Researcher: The target is subunit F of the Ignicoccus V-type ATP synthase: MEEGKVYVITDDITCPLFRLIGASVVRTKDPEETMKALKELIKRPDVAMVMVSYDVAVGKEEEIRNLAAEISKPVITLIPGRVHKPPKLDPNKVLLRALGFG

The starting binder is this nanobody: QVQLVESGGGLVQAGGSLRLSCAASGRTSSINTMAWFRQAPGKEREFVAAVNRGGSTKYADSVKGRFTISRDNAKNTVFLQMNSLKPEDTAVYYCAASDDPALPRYDFFYVYWGQGTQVTVSS

Predicted structure:
């Protein structure tokens, strides 16, 4: 079985972390381009994972999560960006919310 | 870091030919697909042609049969031979490069870009 490719959709091509993990970078300027890129990538049989920066996903987060839940490959996940990061929250509060305790 | 430098643009009569070149320098080991895009005044940038490291090519329908993309992997240089030029081909032509071997047609798959070279086709 051929190894799968990892893509990052972001507006920040200078982030060294992406190169360290061997990810290919797709540079988008807004969430509409991001959805086009994502739809192209999910058609490719050699793509294992697509990471999408919050910076280029604003307003499309739920659509992306719904798509990720509907398909088994590639794995699609949202990652923190330079500008749009998850709010800094108490880690225990974030964990409790993920487990369903508000 | 990759730098792309285009050359070969100019003014040509309709029906004529031009050959564009684009030389890549820097950390070129990351490059797989090299491509040409063009942008006419007042229009969105559009895909023209692409070639990957393996020699596979893709063309926009508007240029098939008239344009030929080729590549010298040893020199990291891509060429665009443009024949049977029409006034509609008038645009700034941009060289672009990506580590993506799939010959993508959307500009957001391309990380590195040249400054562009003007091609003007007079009627």
């Amino acid at each position: 079985m051929e190894e799968g490719k990892v893509y990052v959709i972001t507006d920040d091509i200078t982030c060294p972390l992406f190169r360290l993990i061997g990810a290919s970078v797709v540079r988008t300027k807004d969430p509409e381009e991001t959805m086009k890129a994502l739809k192209e990538l999910i058609k490719r049989p050699d793509v294992a994972m697509v990471m999408v920066s919050y910076d280029v996903a604003v307003g499309k987060e739920e659509e992306i999560r719904n798509l990720a839940a509907e398909i088994s490959k590639p794995v699609i996940t949202l990652i923190p960006g330079r500008v749009h990061k998850p709010p800094k929250l108490d880690p225990n509060k974030v964990l409790l919310r993920a487990l369903g305790f508000g | 870091q990759v730098q792309l430098v285009e050359s070969g643009g100019g003014l040509v009569q309709a029906g004529g030919s031009l050959r564009l070149s684009c030389a890549a320098s820097g950390r070129t080991s990351s490059i797989n697909t090299m491509a040409w895009f063009r942008q006419a005044p007042g229009k969105e940038r559009e895909f023209v042609a692409a070639v990957n490291r393996g020699g596979s090519t893709k063309y926009a329908d508007s240029v098939k049969g008239r344009f030929t993309i080729s590549r010298d992997n040893a020199k990291n240089t891509v060429f665009l031979q443009m024949n049977s030029l029409k006034p509609e081909d008038t645009a700034v032509y941009y060289c672009a490069a990506s580590d993506d071997p799939a010959l993508p047609r959307y500009d957001f798959f391309y990380v590195y870009w040249g400054q562009g070279t003007q091609v003007t086709v007079s009627s």

Numbering runs sequentially along each chain, not by an antibody scheme. Where does the nanobody sit?

Modeller: Every structure and binding effect here is a model's prediction, with no experiment behind it. The site spans target strand residues K5, Y7 and S24 to R27, a helix from E33 to L41, and loop residues including R44 and D46. The nanobody approaches through CDR3. Its D100 hydrogen-bonds to target Y7 and forms a salt bridge with R44, while its Y106, F108 and F109 lie along the helix. Each trial is compared with the parent, the best design so far.

Researcher: What does F108M do in the binder's CDR3?

Modeller: It is computed to be unfavorable. F108 rests against target T28, E33, K36 and A37, and its backbone hydrogen-bonds to that of R27. Flexible methionine may fill this spot less well than a flat ring, but the variant has no reliable pose to check.

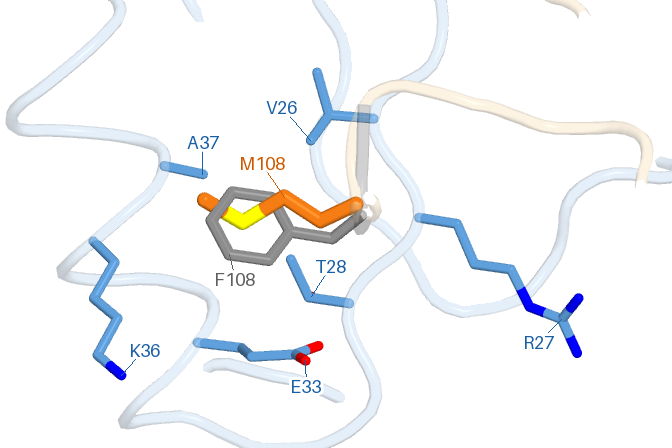
F108M near target R27, E33, K36 and A37, with the old side chain gray, the new one orange and target residues blue. In every panel, a dashed line is a polar contact in that particular model; the text follows the consensus of the predictions, so the two can differ.

Researcher: And Y106F/F108L?

Modeller: The modelled interaction gets weaker. Binder Y106, which lies against target E40, loses its hydroxyl, and position 108 loses its ring. The variant's placement is uncertain, and neither mutation can be singled out.

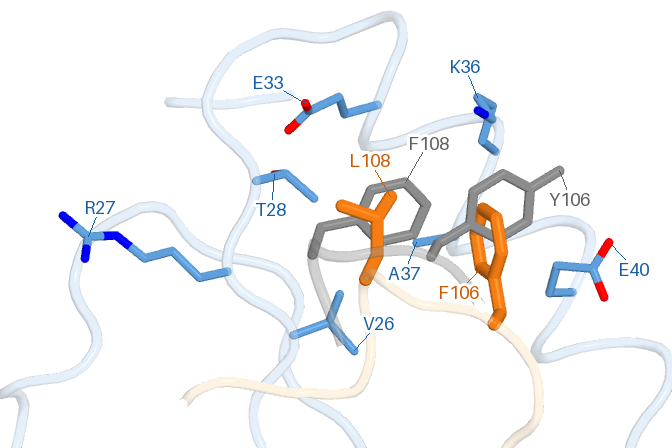
Y106F/F108L beside target R27, E33, K36 and E40.

Researcher: What about D100I?

Modeller: Predicted affinity is far lower, with no dependable pose. Isoleucine is branched and nonpolar, so it can supply neither the hydrogen bond to target Y7 nor the salt bridge to R44. That suggests the carboxylate is an anchor.

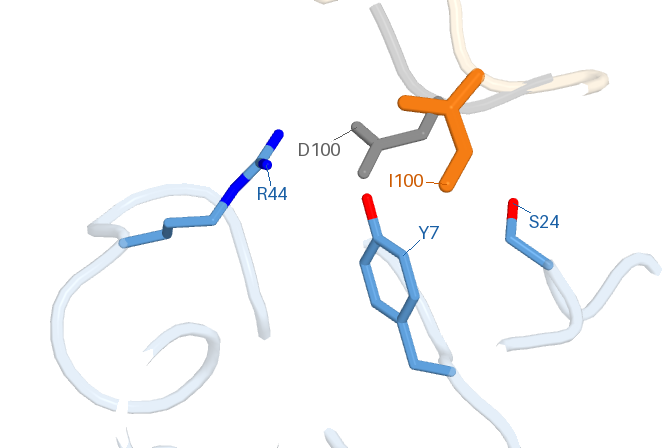
D100I with target Y7, S24 and R44.

Researcher: How does P101V/F108L fare?

Modeller: It is predicted to destabilize the complex severely. Binder P101 only grazes target K5, but proline also restrains the backbone. Freeing the loop while removing the F108 ring could be costly, though no clear pose emerges to confirm it.

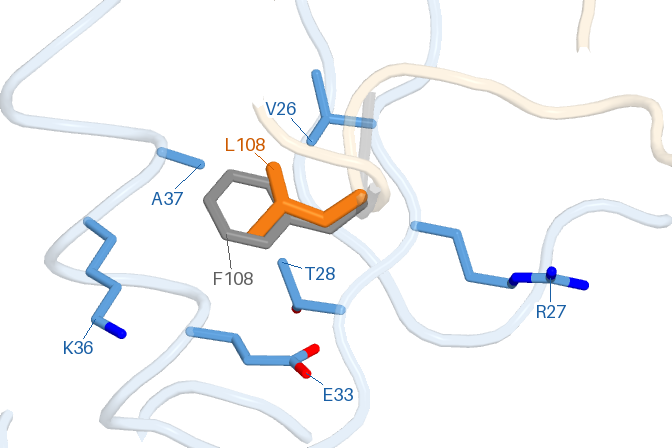
The F108L half of the pair, with target R27, E33, K36 and A37.

Researcher: What happens with P104E/V111Q?

Modeller: The modelled interaction gets stronger, and this becomes the parent. Where proline merely brushed target R44, E104 forms a salt bridge, despite the nearby negative charge of target E40. Q111 trades valine's packing on target I13 for a hydrogen bond to the V25 backbone. Binder D100 also gains a salt bridge to target K5. Either mutation, or both, could be responsible.

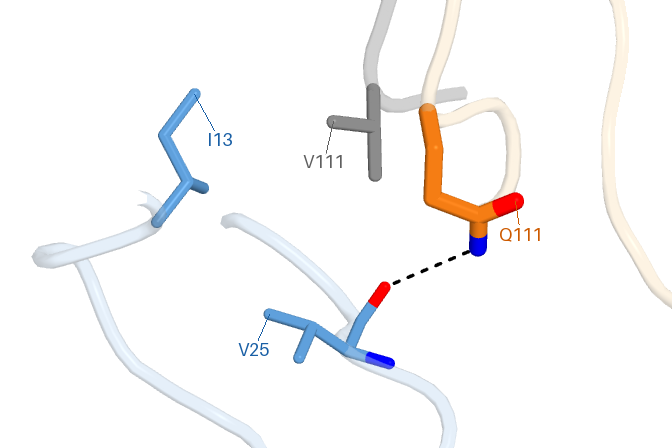
V111Q with target I13 and V25.

Researcher: And D100Y/E104Y?

Modeller: That pair is computed to be very unfavorable, and the model cannot place it with confidence. Both binder acids pair with target R44, and D100 also engages K5 and Y7. Bulky, neutral tyrosines cannot make those salt bridges, a likely cause.

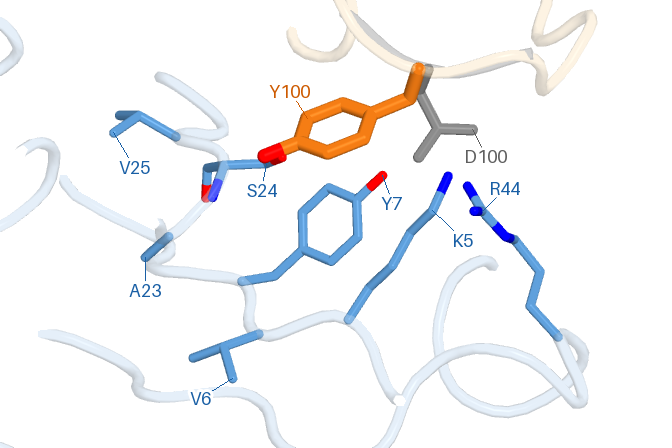
D100Y laid onto the parent's pose, near target K5, Y7, S24 and R44.

Researcher: What does F108L do by itself?

Modeller: Predicted affinity is lower. In this parent the ring touches target V26, T28, E33, K36 and A37. Leucine may cover too little of that surface with the loop as it stands, although its pose is unresolved.

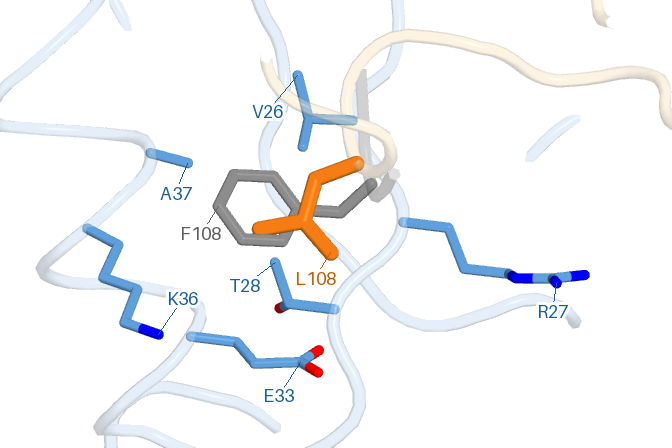
F108L among target V26, T28, E33, K36 and A37.

Researcher: How about D99E/Y106T?

Modeller: It is predicted to be very harmful. Binder D99, in light contact with target S24, grows by one carbon, while Y106, lying on target K36 and E40, shrinks to a short polar side chain. Lost helix packing is plausible, but there is no trustworthy pose and the effects cannot be separated.

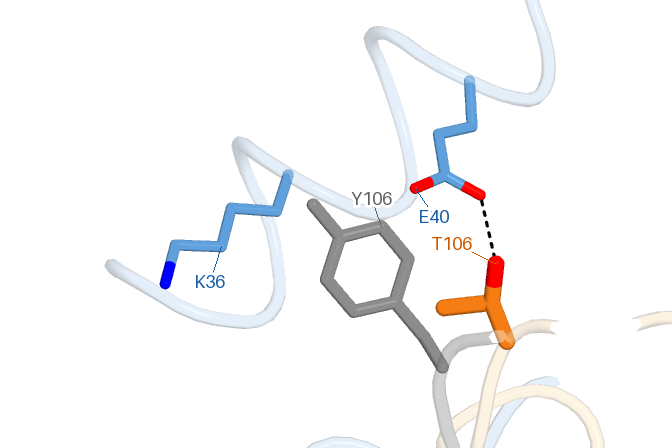
Y106T beside target K36 and E40.

Researcher: What follows from A102G?

Modeller: The modelled interaction gets weaker. Both residues just skim target R44, and the variant even gains packing of binder P101 on target K5 and a salt bridge from binder R105 to target E40. The contacts don't explain the loss; glycine may make the loop too flexible.

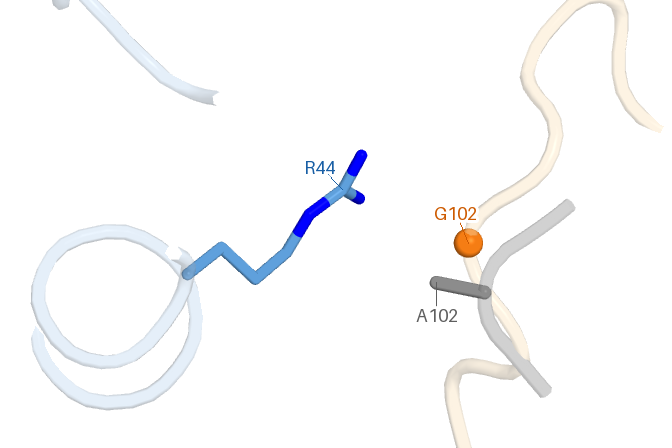
A102G next to target R44.

Researcher: And N32Y/E104A?

Modeller: Predicted affinity is much lower, and the pose is in doubt. Binder N32, in CDR1, has no lasting target contact, whereas alanine at 104 removes a salt bridge to target R44. That is the more visible loss, but the added tyrosine could matter too.

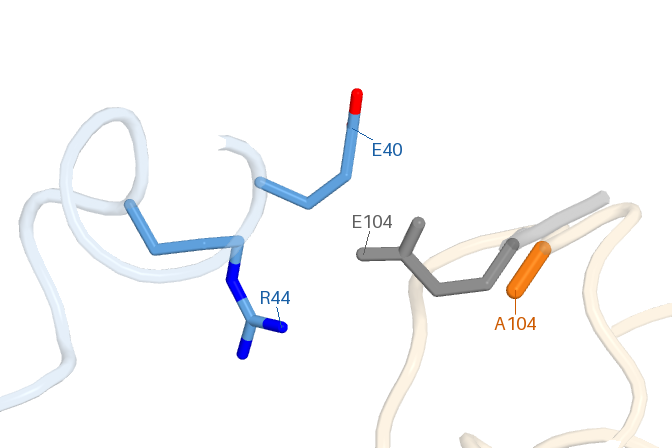
E104A with target E40 and R44.

Researcher: What does F109E do?

Modeller: It is predicted to destabilize the complex greatly. Binder F109 nestles between strand and helix, against target V26, A37, E40 and L41. Glutamate would put a charge in a mostly hydrophobic patch, beside another acid. That probably explains why no convincing pose appears.

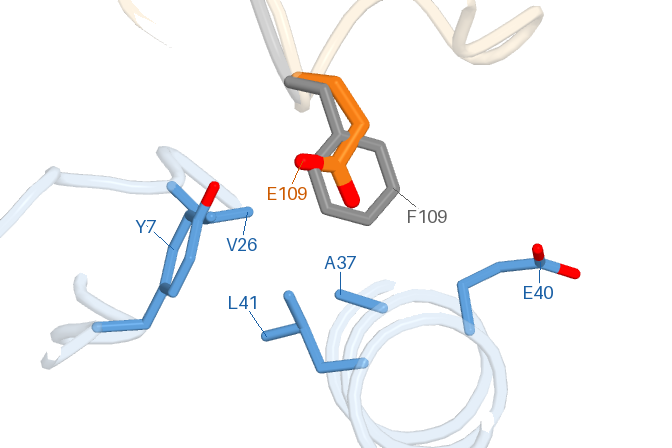
F109E laid onto the parent's pose, among target Y7, V26, A37, E40 and L41.

Researcher: What about P101D?

Modeller: It is predicted to be helpful, and is carried forward. Proline's glancing contact with target K5 becomes a salt bridge, and binder D100 now packs against that lysine too. The new pairing apparently outweighs having target D46, another negative charge, close by.

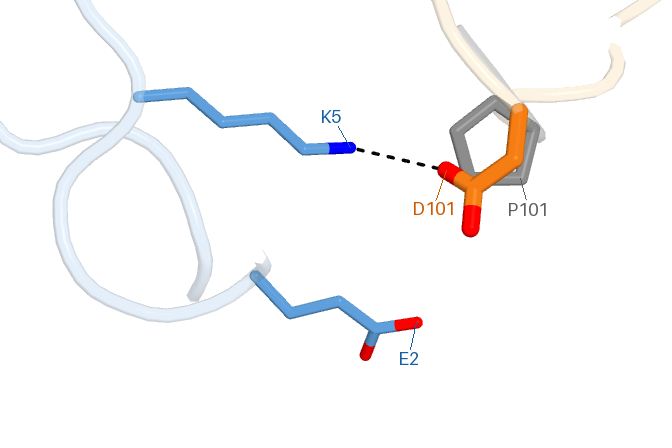
P101D with target E2 and K5.

Researcher: And Y106L/F108L?

Modeller: Predicted affinity is higher, making this the new parent. L106 lies against target K36 and E40, where tyrosine touched only E40. L108 keeps just target E33, giving up the ring's other packing and the backbone bond to R27. Meanwhile binder E104 settles against target E40, and binder D107 is no longer close to the like-charged E33. F108L alone was computed to be unfavorable earlier, so its effect may depend on L106 or D101. Y106L is never tried alone.

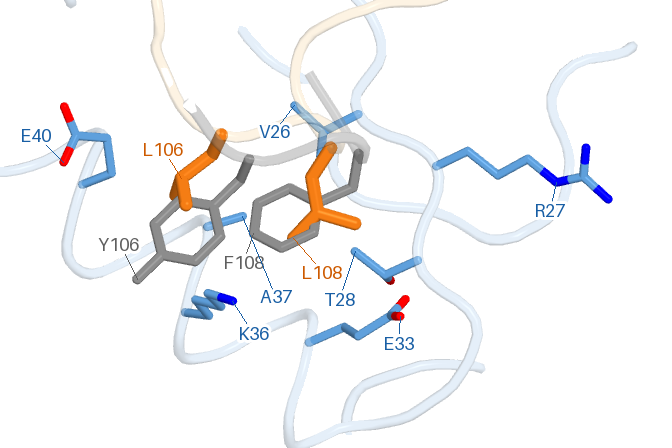
Y106L/F108L along target R27, E33, K36 and E40.

Researcher: How does D99N/A102R turn out?

Modeller: The modelled interaction gets far weaker, leaving no credible pose. Binder D99, now hydrogen-bonded to target S24, loses its charge, and arginine arrives near target K5 and R44. Both mutations make the loop more positive, which probably suits those basic residues poorly.

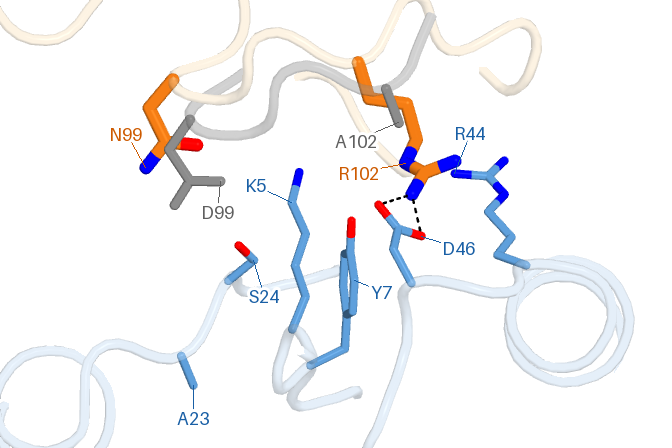
D99N/A102R near target K5, S24, R44 and D46.

Researcher: What about D101Y?

Modeller: It is computed to be unfavorable. The salt bridge to target K5 disappears, and tyrosine finds no persistent contact to replace it.

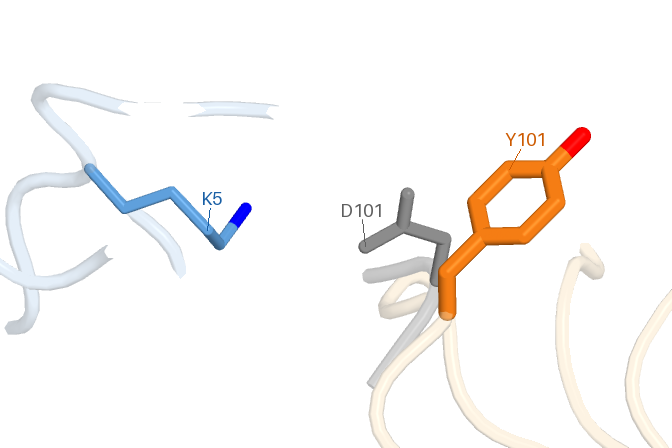
D101Y beside target K5.

Researcher: And D101S?

Modeller: Predicted affinity is lower here too. Serine also gives up the bridge to target K5 and holds no stable contact. With proline, tyrosine and serine all trailing aspartate, charge seems to matter more than size at this position.

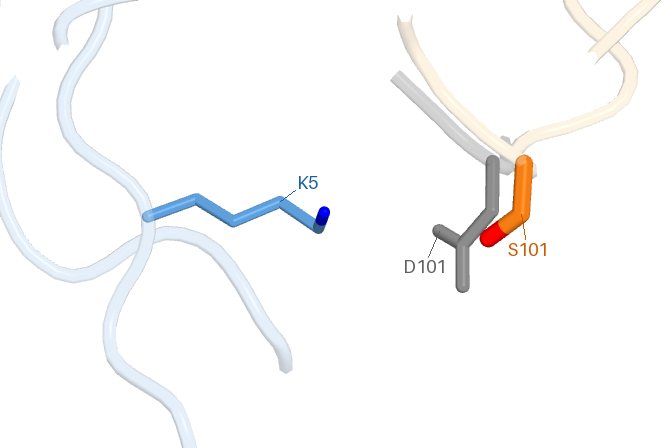
D101S beside target K5.

Researcher: What happens with E104F/L108F?

Modeller: The pair is predicted to be harmful. F108 recovers its broad packing and backbone bond to target R27, and F104 touches target Y7, E40, L41 and R44. However, both E104's and D100's salt bridges to R44 are lost, as is binder F109's contact with Y7. The extra packing seemingly cannot repay those losses.

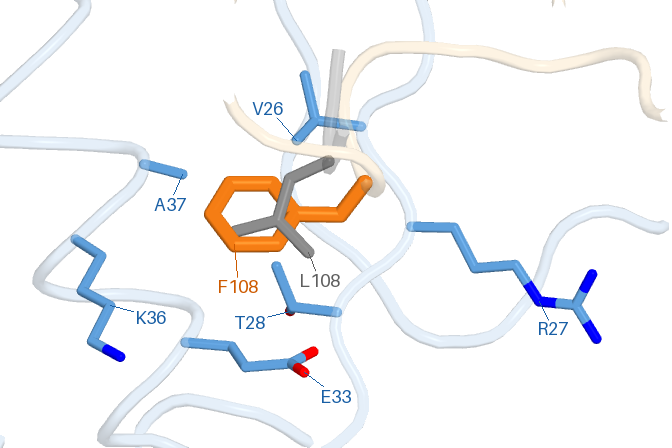
L108F with target V26, R27, E33, K36 and A37.

Researcher: What does R105H do?

Modeller: It is predicted to be harmless, with no real gain, so the parent stays. Binder R105 has no consistent target contact, and histidine only brushes target E40, so little is at stake.

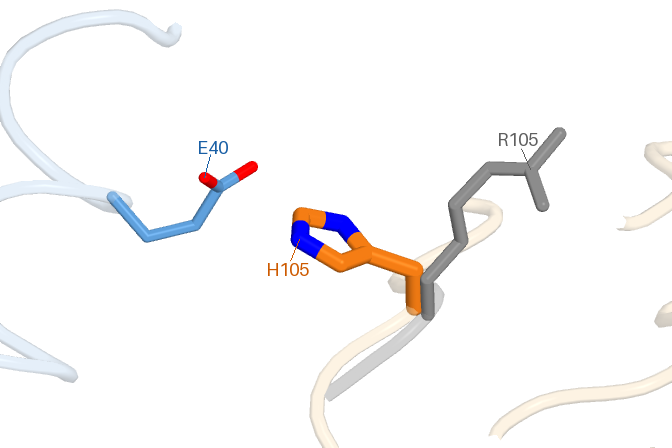
R105H near target E40.

Researcher: And D100G/D101E?

Modeller: It is computed to be strongly unfavorable, with no settled pose. Glycine removes D100's links to target K5, Y7 and R44, while glutamate keeps the charge at 101 but lengthens its reach. Given D100I, losing D100 is the likelier cause, though the pair cannot prove it.

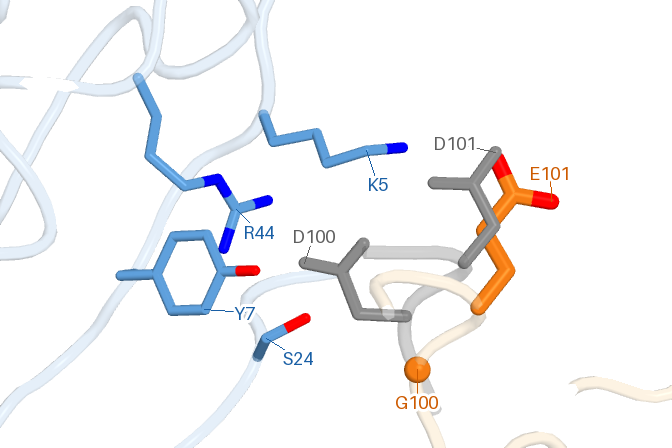
D100G/D101E with target K5, Y7, S24 and R44.

Researcher: Which design is best overall?

Modeller: The one carrying P101D/P104E/Y106L/F108L/V111Q: QVQLVESGGGLVQAGGSLRLSCAASGRTSSINTMAWFRQAPGKEREFVAAVNRGGSTKYADSVKGRFTISRDNAKNTVFLQMNSLKPEDTAVYYCAASDDDALERLDLFYQYWGQGTQVTVSS

Its predicted affinity is far higher than the starting design's, although the modelled interface is only moderately confident.

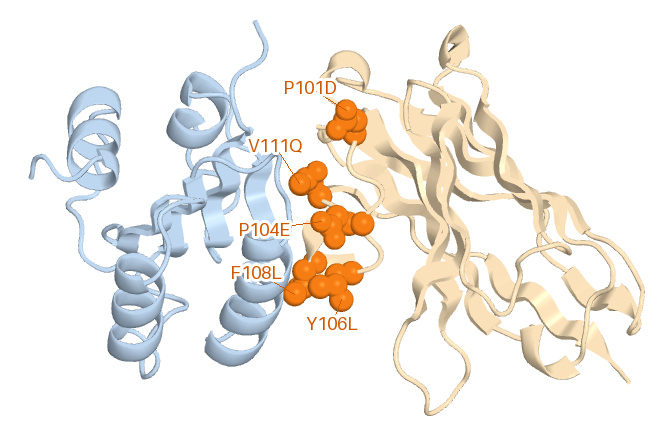
The final complex, with the target pale blue, the binder pale orange and side chains that differ from the start as orange spheres.

Researcher: So what does this target want from a binder?

Modeller: The predictions favor CDR3 acids facing target K5 and R44. Binder D100 bridges both and hydrogen-bonds to Y7, D101 adds a bridge to K5, and E104 adds one to R44, despite the target's own acids nearby.

They also favor hydrophobic side chains along the helix: phenylalanine at 109, against target Y7, V26, A37 and L41, and leucines at 106 and 108, which are supported only as a pair in the D101 background. Binder D99 and Q111 supply hydrogen bonds to the target strand at S24 and V25, though neither is tested separately, and position 105 tolerates histidine.

On these predictions, avoid neutralizing the acids, placing a charge at 109 or glycine at 102, and probably adding positive charge near target K5 and R44. More packing is not expected to help if it costs the salt bridges.